The target is a DUF3990 domain-containing protein from Eubacteriales.

Target sequence: MTKEDVLEKALRSYSAYYDVNRETPEAPFAAEAVFHSHSSTYFLTKSATIGEAESNEYVFFALADRLDEENFQRLDSLAWEKGLNRVTPHANHRNTDVSLIIIASSVTEEAERMVRTRSHYKNYRFSLQGFSHYHLIVLDLSREKVTCNRQGRSMRKIFSKIFTLQEKERKK

Starting minibinder: MDEFEKFMNKFLNFLDEIAKFLEKKSGDDEKVKRVIAFLNMLKRMIQYLLREHRYKQMAKKVN

Backbone model:
């Protein structure tokens, strides 16, 4: 299964909750996905909606033939920077997270170690206007292996299942 | 939005309202600041649960 085939399967899963952009992603990314959630409060202040709590996630998908320390560092920095540039902090902003998903034909041991320990975080006005967390996951197609940072563990099951289903189809 | 997501978002909004009320009434009190910090921690745990739930639903649709 190619990097592009895995990307297609991933984007299909993301489309259930995310707006997927495959046509005009920012270079060098192969695709992007965006999640927006707004929640209205009608409790004691309510003849009208006056506060909508906002949670967002910006997801960047990258393809690599061989992920090494150097190109991982570049993708990591770009995803975090570009995701943060999209944040508009305000009083009802709860959080905006940034996710980087790298689908690689192979991954070096050094890059894999960096992925497991990579962390980014930002507070907006001492969290009064929310925060941004960083979710990172890397797929190594040569080993059918998923590696993520601590915050990226939520994404693991989707990508592990893509590998499991791929293995089943090969044996048919 | 399913029932779990609706419930947890309501709970999150309720915690937001408590924290805002306490900050407005007694925001300078050190004991109140600690309660607000606890509420913020609880909100972050709920946001984590909502994200975990979302990704579990997405994984069910992988085929």
């Amino acid at each position: 299964m190619t990097k592009e085939d895995v990307l297609e399967k991933a984007l299909r899963s993301y489309s259930a909750y995310y707006d997927v952009n495959r046509e005009t992603p920012e270079a060098p990314f192969a695709a992007e996905a965006v999640f927006h959630s707004h929640s209205s409060t009608y409790f004691l202040t309510k003849s009208a909606t006056i506060g909508e709590a906002e949670s967002n996630e910006y997801v960047f998908f990258a393809l690599a033939d061989r992920l090494d320390e150097e190109n991982f560092q570049r993708l990591d920095s770009l995803a975090w920077e570009k995701g943060l540039n999209r944040v508009t902090p305000h009083a009802n902003h709860r959080n905006t997270d940034v996710s980087l998903i790298i689908i690689a034909s192979s991954v070096t041991e050094e890059a894999e170690r960096m992925v497991r320990t990579r962390s980014h975080y930002k507070n907006y006005r001492f969290s009064l206007q929310g925060f941004s967390h960083y979710h990172l996951i890397v797929l190594d197609l040569s080993r059918e292996k998923v590696t993520c940072n601590r915050q990226g563990r939520s994404m693991r099951k989707i990508f592990s299942k893509i590998f499991t289903l791929q293995e089943k189809e090969r044996k048919k | 939005m399913d029932e779990f997501e609706k419930f947890m978002n309501k709970f999150l909004n309720f915690l937001d309202e408590i924290a805002k009320f306490l900050e407005k009434k007694s925001g300078d009190d050190e004991k109140v600041k600690r309660v607000i910090a606890f509420l913020n921690m609880l909100k972050r745990m709920i946001q984590y649960l909502l994200r975990e739930h979302r990704y579990k639903q997405m994984a069910k649709k992988v085929n």

All structures and outcomes here are computed from modelled complexes, not measured.

Is a variant with E5F, Q47V and E52F predicted to be a stronger binder, a weaker one, or unchanged? Binder Glu5 grazes target Tyr17, Gln47 packs against target Arg94 and hydrogen-bonds to Asn95, and Glu52 rests on target Ser154.

Prediction: Weaker, so the start remains the parent sequence. Phe5 and Val47 only skim the target, while Phe52 stays on target Ser154. Lost polar contacts may be responsible, including the salt bridge from binder Arg51 to target Glu57, though Arg51 finds target Asp97 instead.

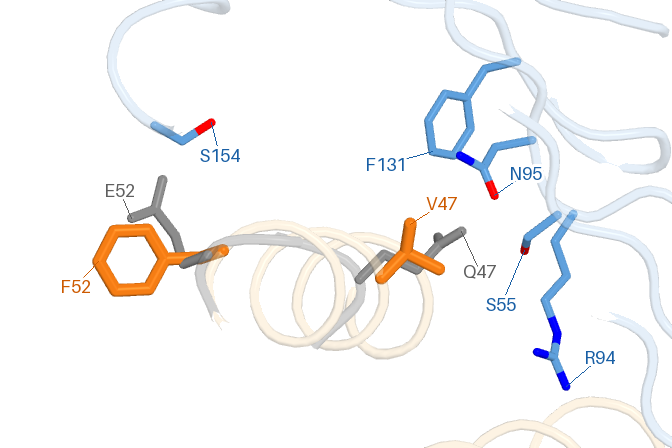
Q47V and E52F near target Arg94, Asn95 and Ser154, with old side chains gray, new ones orange and target residues blue. Each close-up shows one of several predicted models, with close polar atoms joined by dashes; the discussion ignores those that don't recur across predictions.

Would you expect Q47K with M58H to destabilise the complex? Binder Gln47 meets target Arg94 and Asn95, and Met58 nestles among target Tyr14, Tyr17, Tyr18 and Ile158.

Prediction: Yes, severely, and the variant is dropped. The model cannot place it reliably, so any explanation is tentative: lysine could repel target Arg94, and histidine may be too polar for methionine's hydrophobic niche.

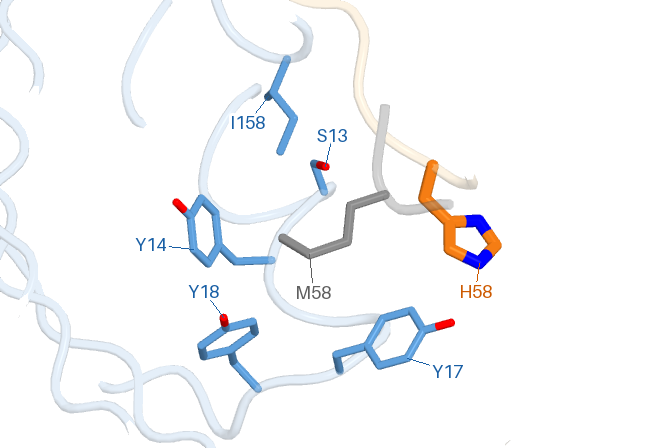
M58H laid onto the parent's pose, beside target Tyr14, Tyr17, Tyr18 and Ile158.

Is E5Q with D16R worth synthesizing, judged by predicted affinity? Binder Glu5 brushes target Tyr17, and Asp16 forms a salt bridge with target Arg94.

Prediction: No, it probably binds worse, and the parent stays. Gln5 remains peripheral, while Arg16 turns to target Ser39 and Glu54. These new partners apparently fail to compensate for losing the charge pair with target Arg94.

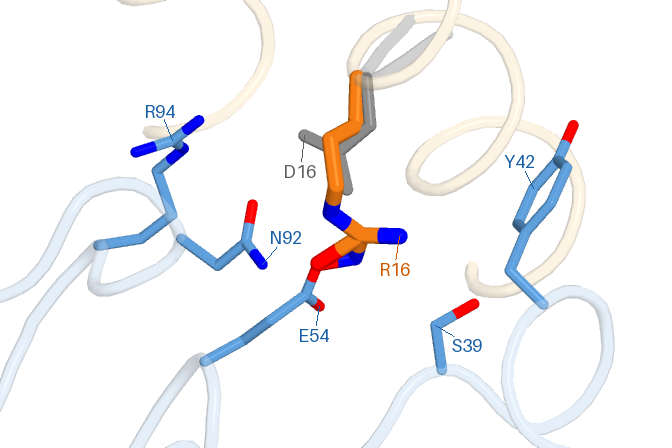
D16R with target Ser39, Glu54 and Arg94, the old binder laid onto the new pose.

Where is L12A expected to belong: stronger binder, weaker binder, or no change? Leu12, in the binder's first helix, packs against target Arg94.

Prediction: Stronger, and this becomes the parent sequence. Ala12 hardly reaches target Arg94, but binder Asn9 now meets target Ser39, and binder Lys20 and Asn40 hydrogen-bond to the target backbone. Removing bulk may let the helices settle more comfortably.

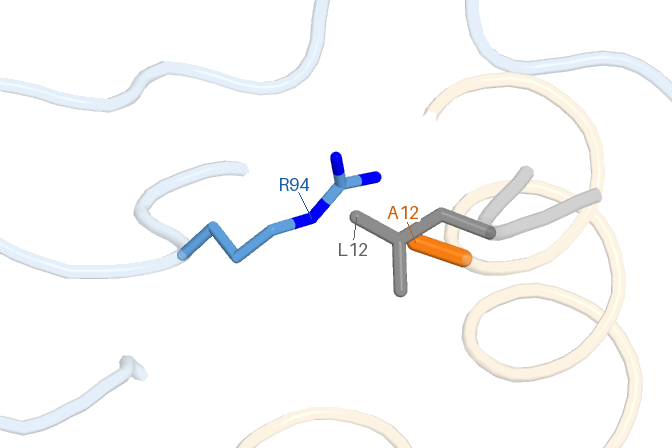
L12A beside target Arg94.

Would you expect E23Y with R44E to destabilise the complex? Binder Glu23 lies against target Leu128. Arg44, in the second helix, hydrogen-bonds to target Asn123 and Ser127 and packs against Phe131.

Prediction: No, the complex is likely stabilised, and both changes carry forward. Tyr23 offers target Leu128 a more hydrophobic partner. Glu44 keeps the contact with target Phe131 and hydrogen-bonds to Tyr121 and His133, both able to donate to a carboxylate. Either change could explain the gain.

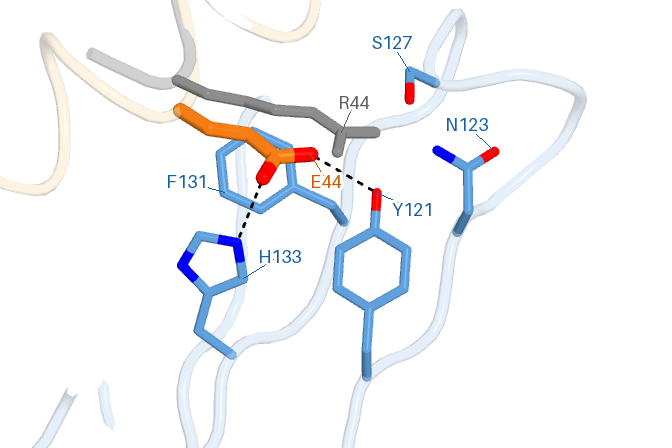
R44E among target Tyr121, Ser127, Phe131 and His133.

Going by predicted binding, is R51H, R54K and V62N a combination worth making? Binder Arg51 and Arg54 both pair with target Glu57, and also contact target His135 and Tyr18, respectively. Binder Val62 packs against target Ile158, Lys161 and Ile162.

Prediction: Probably not; binding looks unchanged, so the parent stands. His51 hydrogen-bonds to target Glu57 and Ser154, Lys54 preserves its salt bridge, and Asn62 moves to target Ser13. These substitute contacts seem roughly to balance the losses.

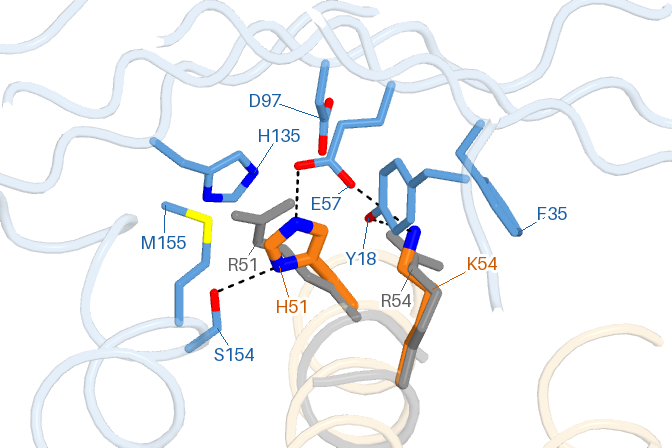
R51H and R54K around target Tyr18, Glu57, His135 and Ser154.

Are K33M and A59Y predicted to give a stronger binder, a weaker one, or no change? Binder Lys33 has no consistent partner, while Ala59 sits against target Lys157 and Ile158, its backbone bonded to Lys161.

Prediction: Essentially no change, and neither is kept. Met33 reaches target Phe126 and Tyr59 adds packing against target Lys161, but these peripheral contacts appear to contribute little.

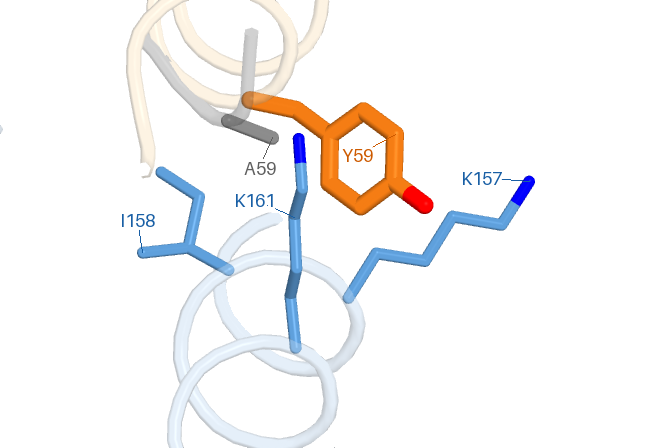
A59Y beside target Lys157, Ile158 and Lys161.

Would you expect A12L, E17D and A59S to destabilise the complex? Binder Ala12 contacts target Arg94, Glu17 grazes target Phe43 and Ile50, and Ala59 rests on target Lys157 and Ile158.

Prediction: Yes, greatly, so the parent stays. Leu12 and Ser59 keep the same partners, Asp17 loses touch, and binder Glu44 and Gln47 shed contacts. Restoring leucine undoes an earlier gain, and aspartate and serine favor helices less than the residues they replace, so several causes are plausible.

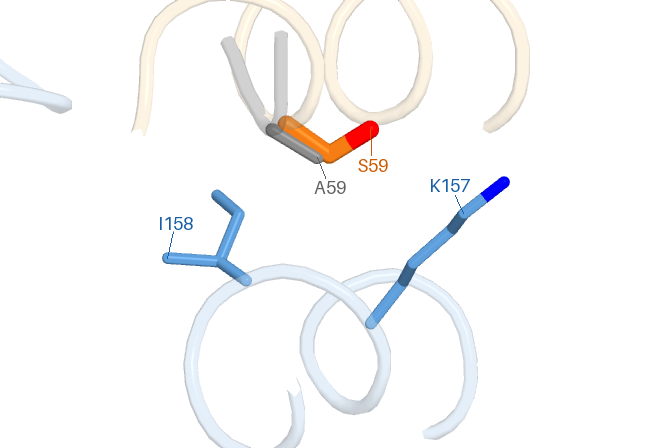
A59S beside target Lys157 and Ile158.

Is a variant with E17D, A19G and R54Y worth synthesizing on the basis of its predicted affinity? Binder Glu17 and Ala19 only brush the target. Arg54 pairs with target Glu57, hydrogen-bonds to Tyr18 and packs against Tyr17 and Phe35.

Prediction: No, it probably binds worse and is set aside. Asp17 loses contact, Gly19 stays marginal, and Tyr54 retains only target Phe35. The missing salt bridge is a likely cost, and glycine may loosen the first helix.

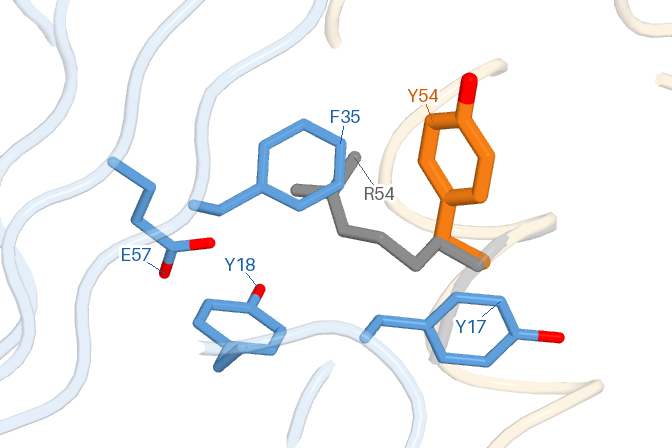
R54Y among target Tyr17, Tyr18, Phe35 and Glu57.

Which bin suits the predicted binding of D16E, Q47V and R51H: stronger, weaker, or no change? Binder Asp16 pairs with target Arg94, Gln47 hydrogen-bonds to target Ser55, Arg94 and Asn95, and Arg51 pairs with target Glu57.

Prediction: Stronger, giving a new parent sequence. The longer Glu16 keeps the salt bridge and adds packing against target Arg94. Val47 fits against target Arg94, Asn95 and Phe131, while His51 hydrogen-bonds to target Glu57 and reaches Met155. Q47V and R51H appeared earlier in variants that brought no gain, so the benefit may come from Glu16 or depend on context.

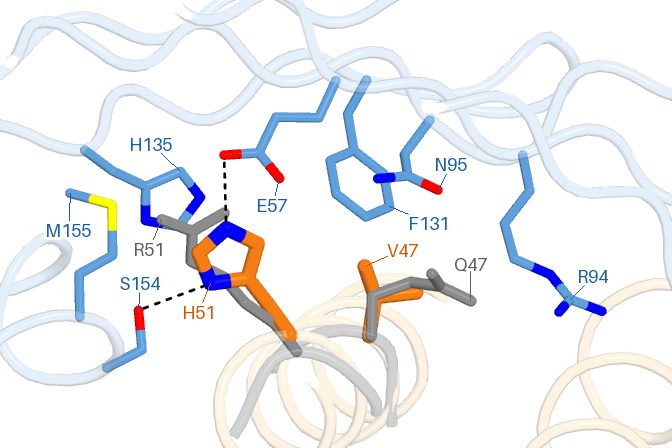
R51H and Q47V with target Glu57, Arg94, Asn95, Phe131 and Met155.

Would you expect Y23F with A59E to destabilise the complex? Binder Tyr23 leans on target Leu128, and Ala59 on target Lys157 and Ile158.

Prediction: No, stability likely stays the same, as does the parent. Both new residues keep the old contacts, suggesting that the tyrosine hydroxyl is dispensable. Glu59 forms no salt bridge with the nearby target lysines.

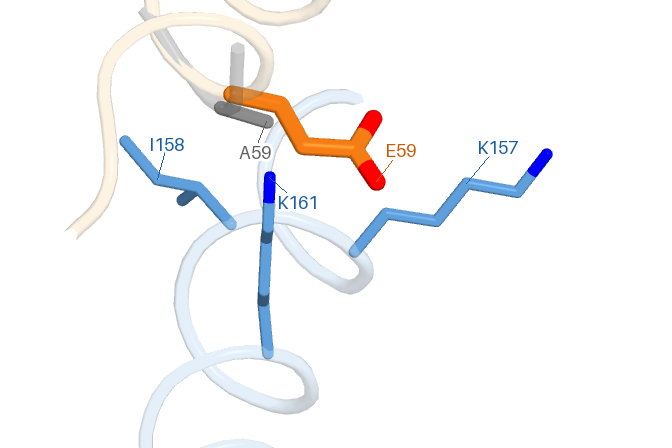
A59E near target Lys157, Ile158 and Lys161.

If higher predicted affinity is the goal, should you make E16R, R54E and A59L? Binder Glu16 pairs with target Arg94, Arg54 pairs with target Glu57, and Ala59 touches target Lys157 and Ile158.

Prediction: No, it probably binds far worse and is discarded. Leu59 adds packing against target Lys161, but Arg16 now lies against target Arg94 and Glu54 near target Glu57. Turning attraction into repulsion at both sites is the likeliest cause.

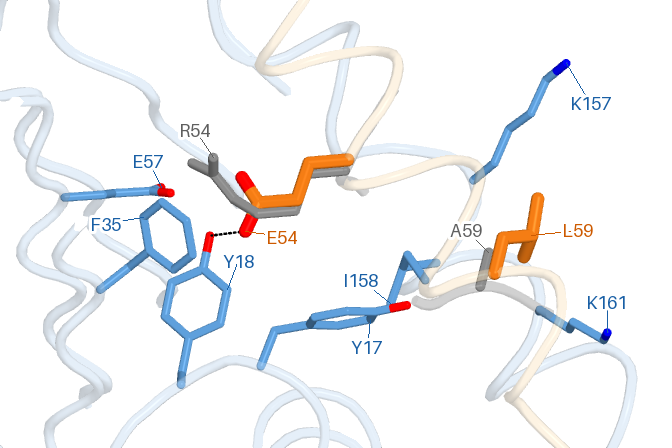
R54E and A59L with target Tyr18, Glu57, Lys157 and Lys161.

Do A19V, Y48Q and Y55W make predicted binding stronger, weaker, or no different? Binder Ala19 grazes target Leu128, and Tyr48 packs against target His135, Gln151 and Ser154. Binder Tyr55 hydrogen-bonds to target Tyr14, Tyr18 and Glu57.

Prediction: Much weaker, so the parent remains. Val19 stays marginal and Gln48 nearly leaves the surface. Trp55 packs against target Tyr14, Met155, Ile158 and Phe159 but makes none of tyrosine's hydrogen bonds. Hydrophobic bulk apparently cannot make up for what the tyrosines supplied.

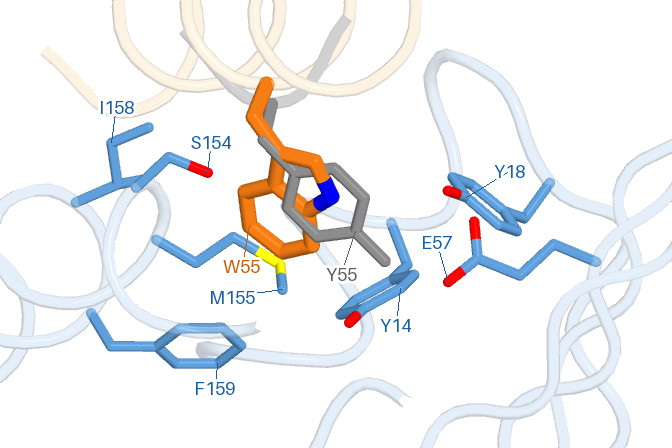
Y55W among target Tyr14, Tyr18, Glu57, Met155 and Phe159.

Would you expect E16I, K20P and E52G to destabilise the complex? Binder Glu16 pairs with target Arg94, Lys20 bonds to the backbone of target Ala91, and Glu52 rests on target Ser154.

Prediction: Yes, severely, and none is kept. Ile16 touches target Arg94 without a salt bridge, Pro20 contacts target Leu128 instead of Ala91, and Gly52 hardly reaches the target. Proline and glycine may also weaken both binder helices.

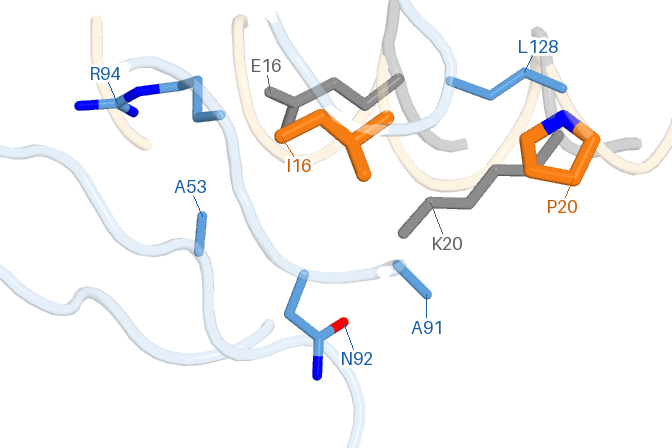
E16I and K20P near target Ala91, Arg94 and Leu128.

Does predicted affinity make K10F with V62R worth synthesizing? Binder Lys10 skims target Tyr42, and Val62, in the tail, packs against target Ile158, Lys161 and Leu165.

Prediction: Probably not; binding looks unchanged, and the parent stays. Phe10 meets target Thr41, while Arg62 hydrogen-bonds to target Ser13 and the Ile158 backbone. As with asparagine earlier, the tail seems able to trade packing for polar contacts.

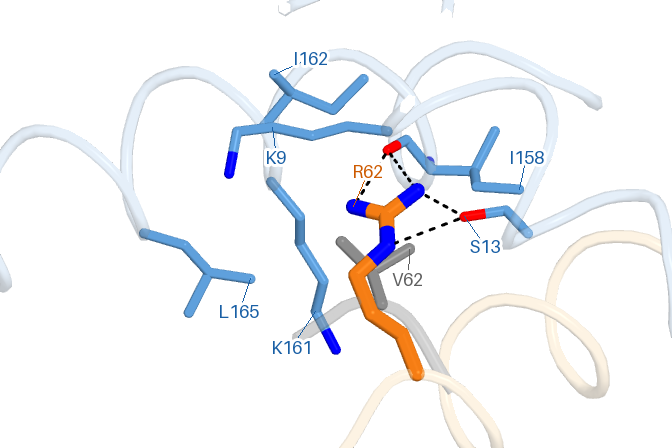
V62R near target Ser13, Ile158 and Leu165.

Where are N13F and A59Y predicted to fall: stronger binder, weaker binder, or no change? Binder Asn13 touches target Thr41, and Ala59 touches target Lys157 and Ile158.

Prediction: No real change, so the parent is retained. Phe13 spreads across target Ser39 to Thr41 and Gly51 to Ala53, and Tyr59 again packs against target Lys161. Covering this fairly polar surface may be worth little, and binder Lys20 loses its backbone bond.

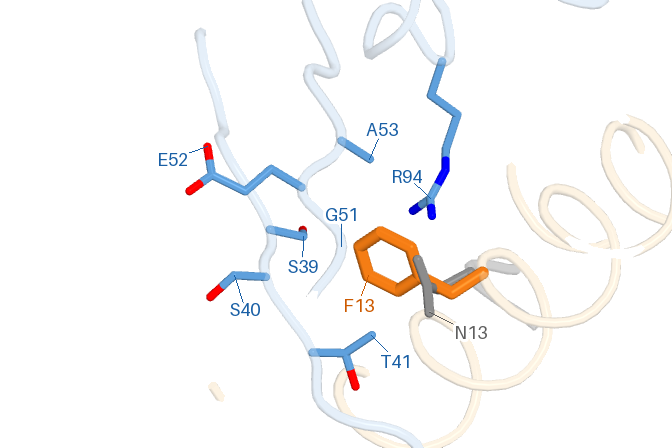
N13F against target Ser39, Ser40, Thr41, Gly51, Glu52 and Ala53.

The best design carries L12A, D16E, E23Y, R44E, Q47V and R51H. It has a confidently modelled interface and is predicted to bind far better than the start.

Final sequence: MDEFEKFMNKFANFLEEIAKFLYKKSGDDEKVKRVIAFLNMLKEMIVYLLHEHRYKQMAKKVN

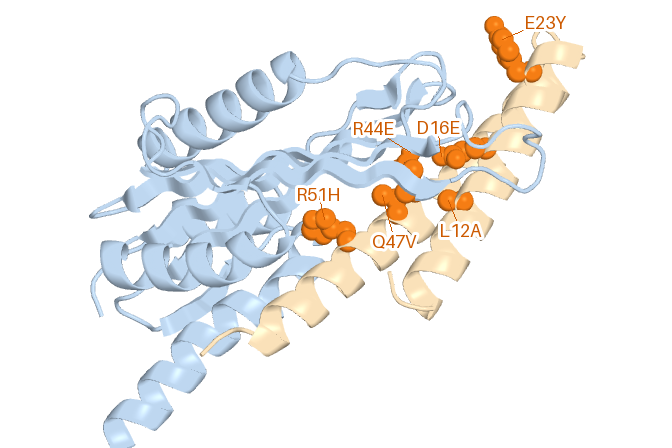
The final complex, with the target pale blue, the binder pale orange and changed side chains as orange spheres.

For this target, the predictions favor a binder with an acid at position 16 and a small residue at 12, both facing target Arg94, and a base at 54 facing target Glu57. Binder Tyr55 and His51 supply further hydrogen bonds to that glutamate, while Met58 fills the niche among the target's tyrosines and Ile158. The favored design also sets Tyr48 against target His135, Glu44 against target Tyr121 and His133, Val47 against target Phe131, and an aromatic ring at 23 against target Leu128. Apart from position 12, these preferences are inferred from contacts and combined changes.

The predictions argue against like charges beside target Arg94 or Glu57, replacing binder Tyr48, Tyr55 or Met58, and putting proline or glycine within the helices. Larger side chains at binder positions 10, 13, 33, 59 and 62 add contacts without a predicted gain.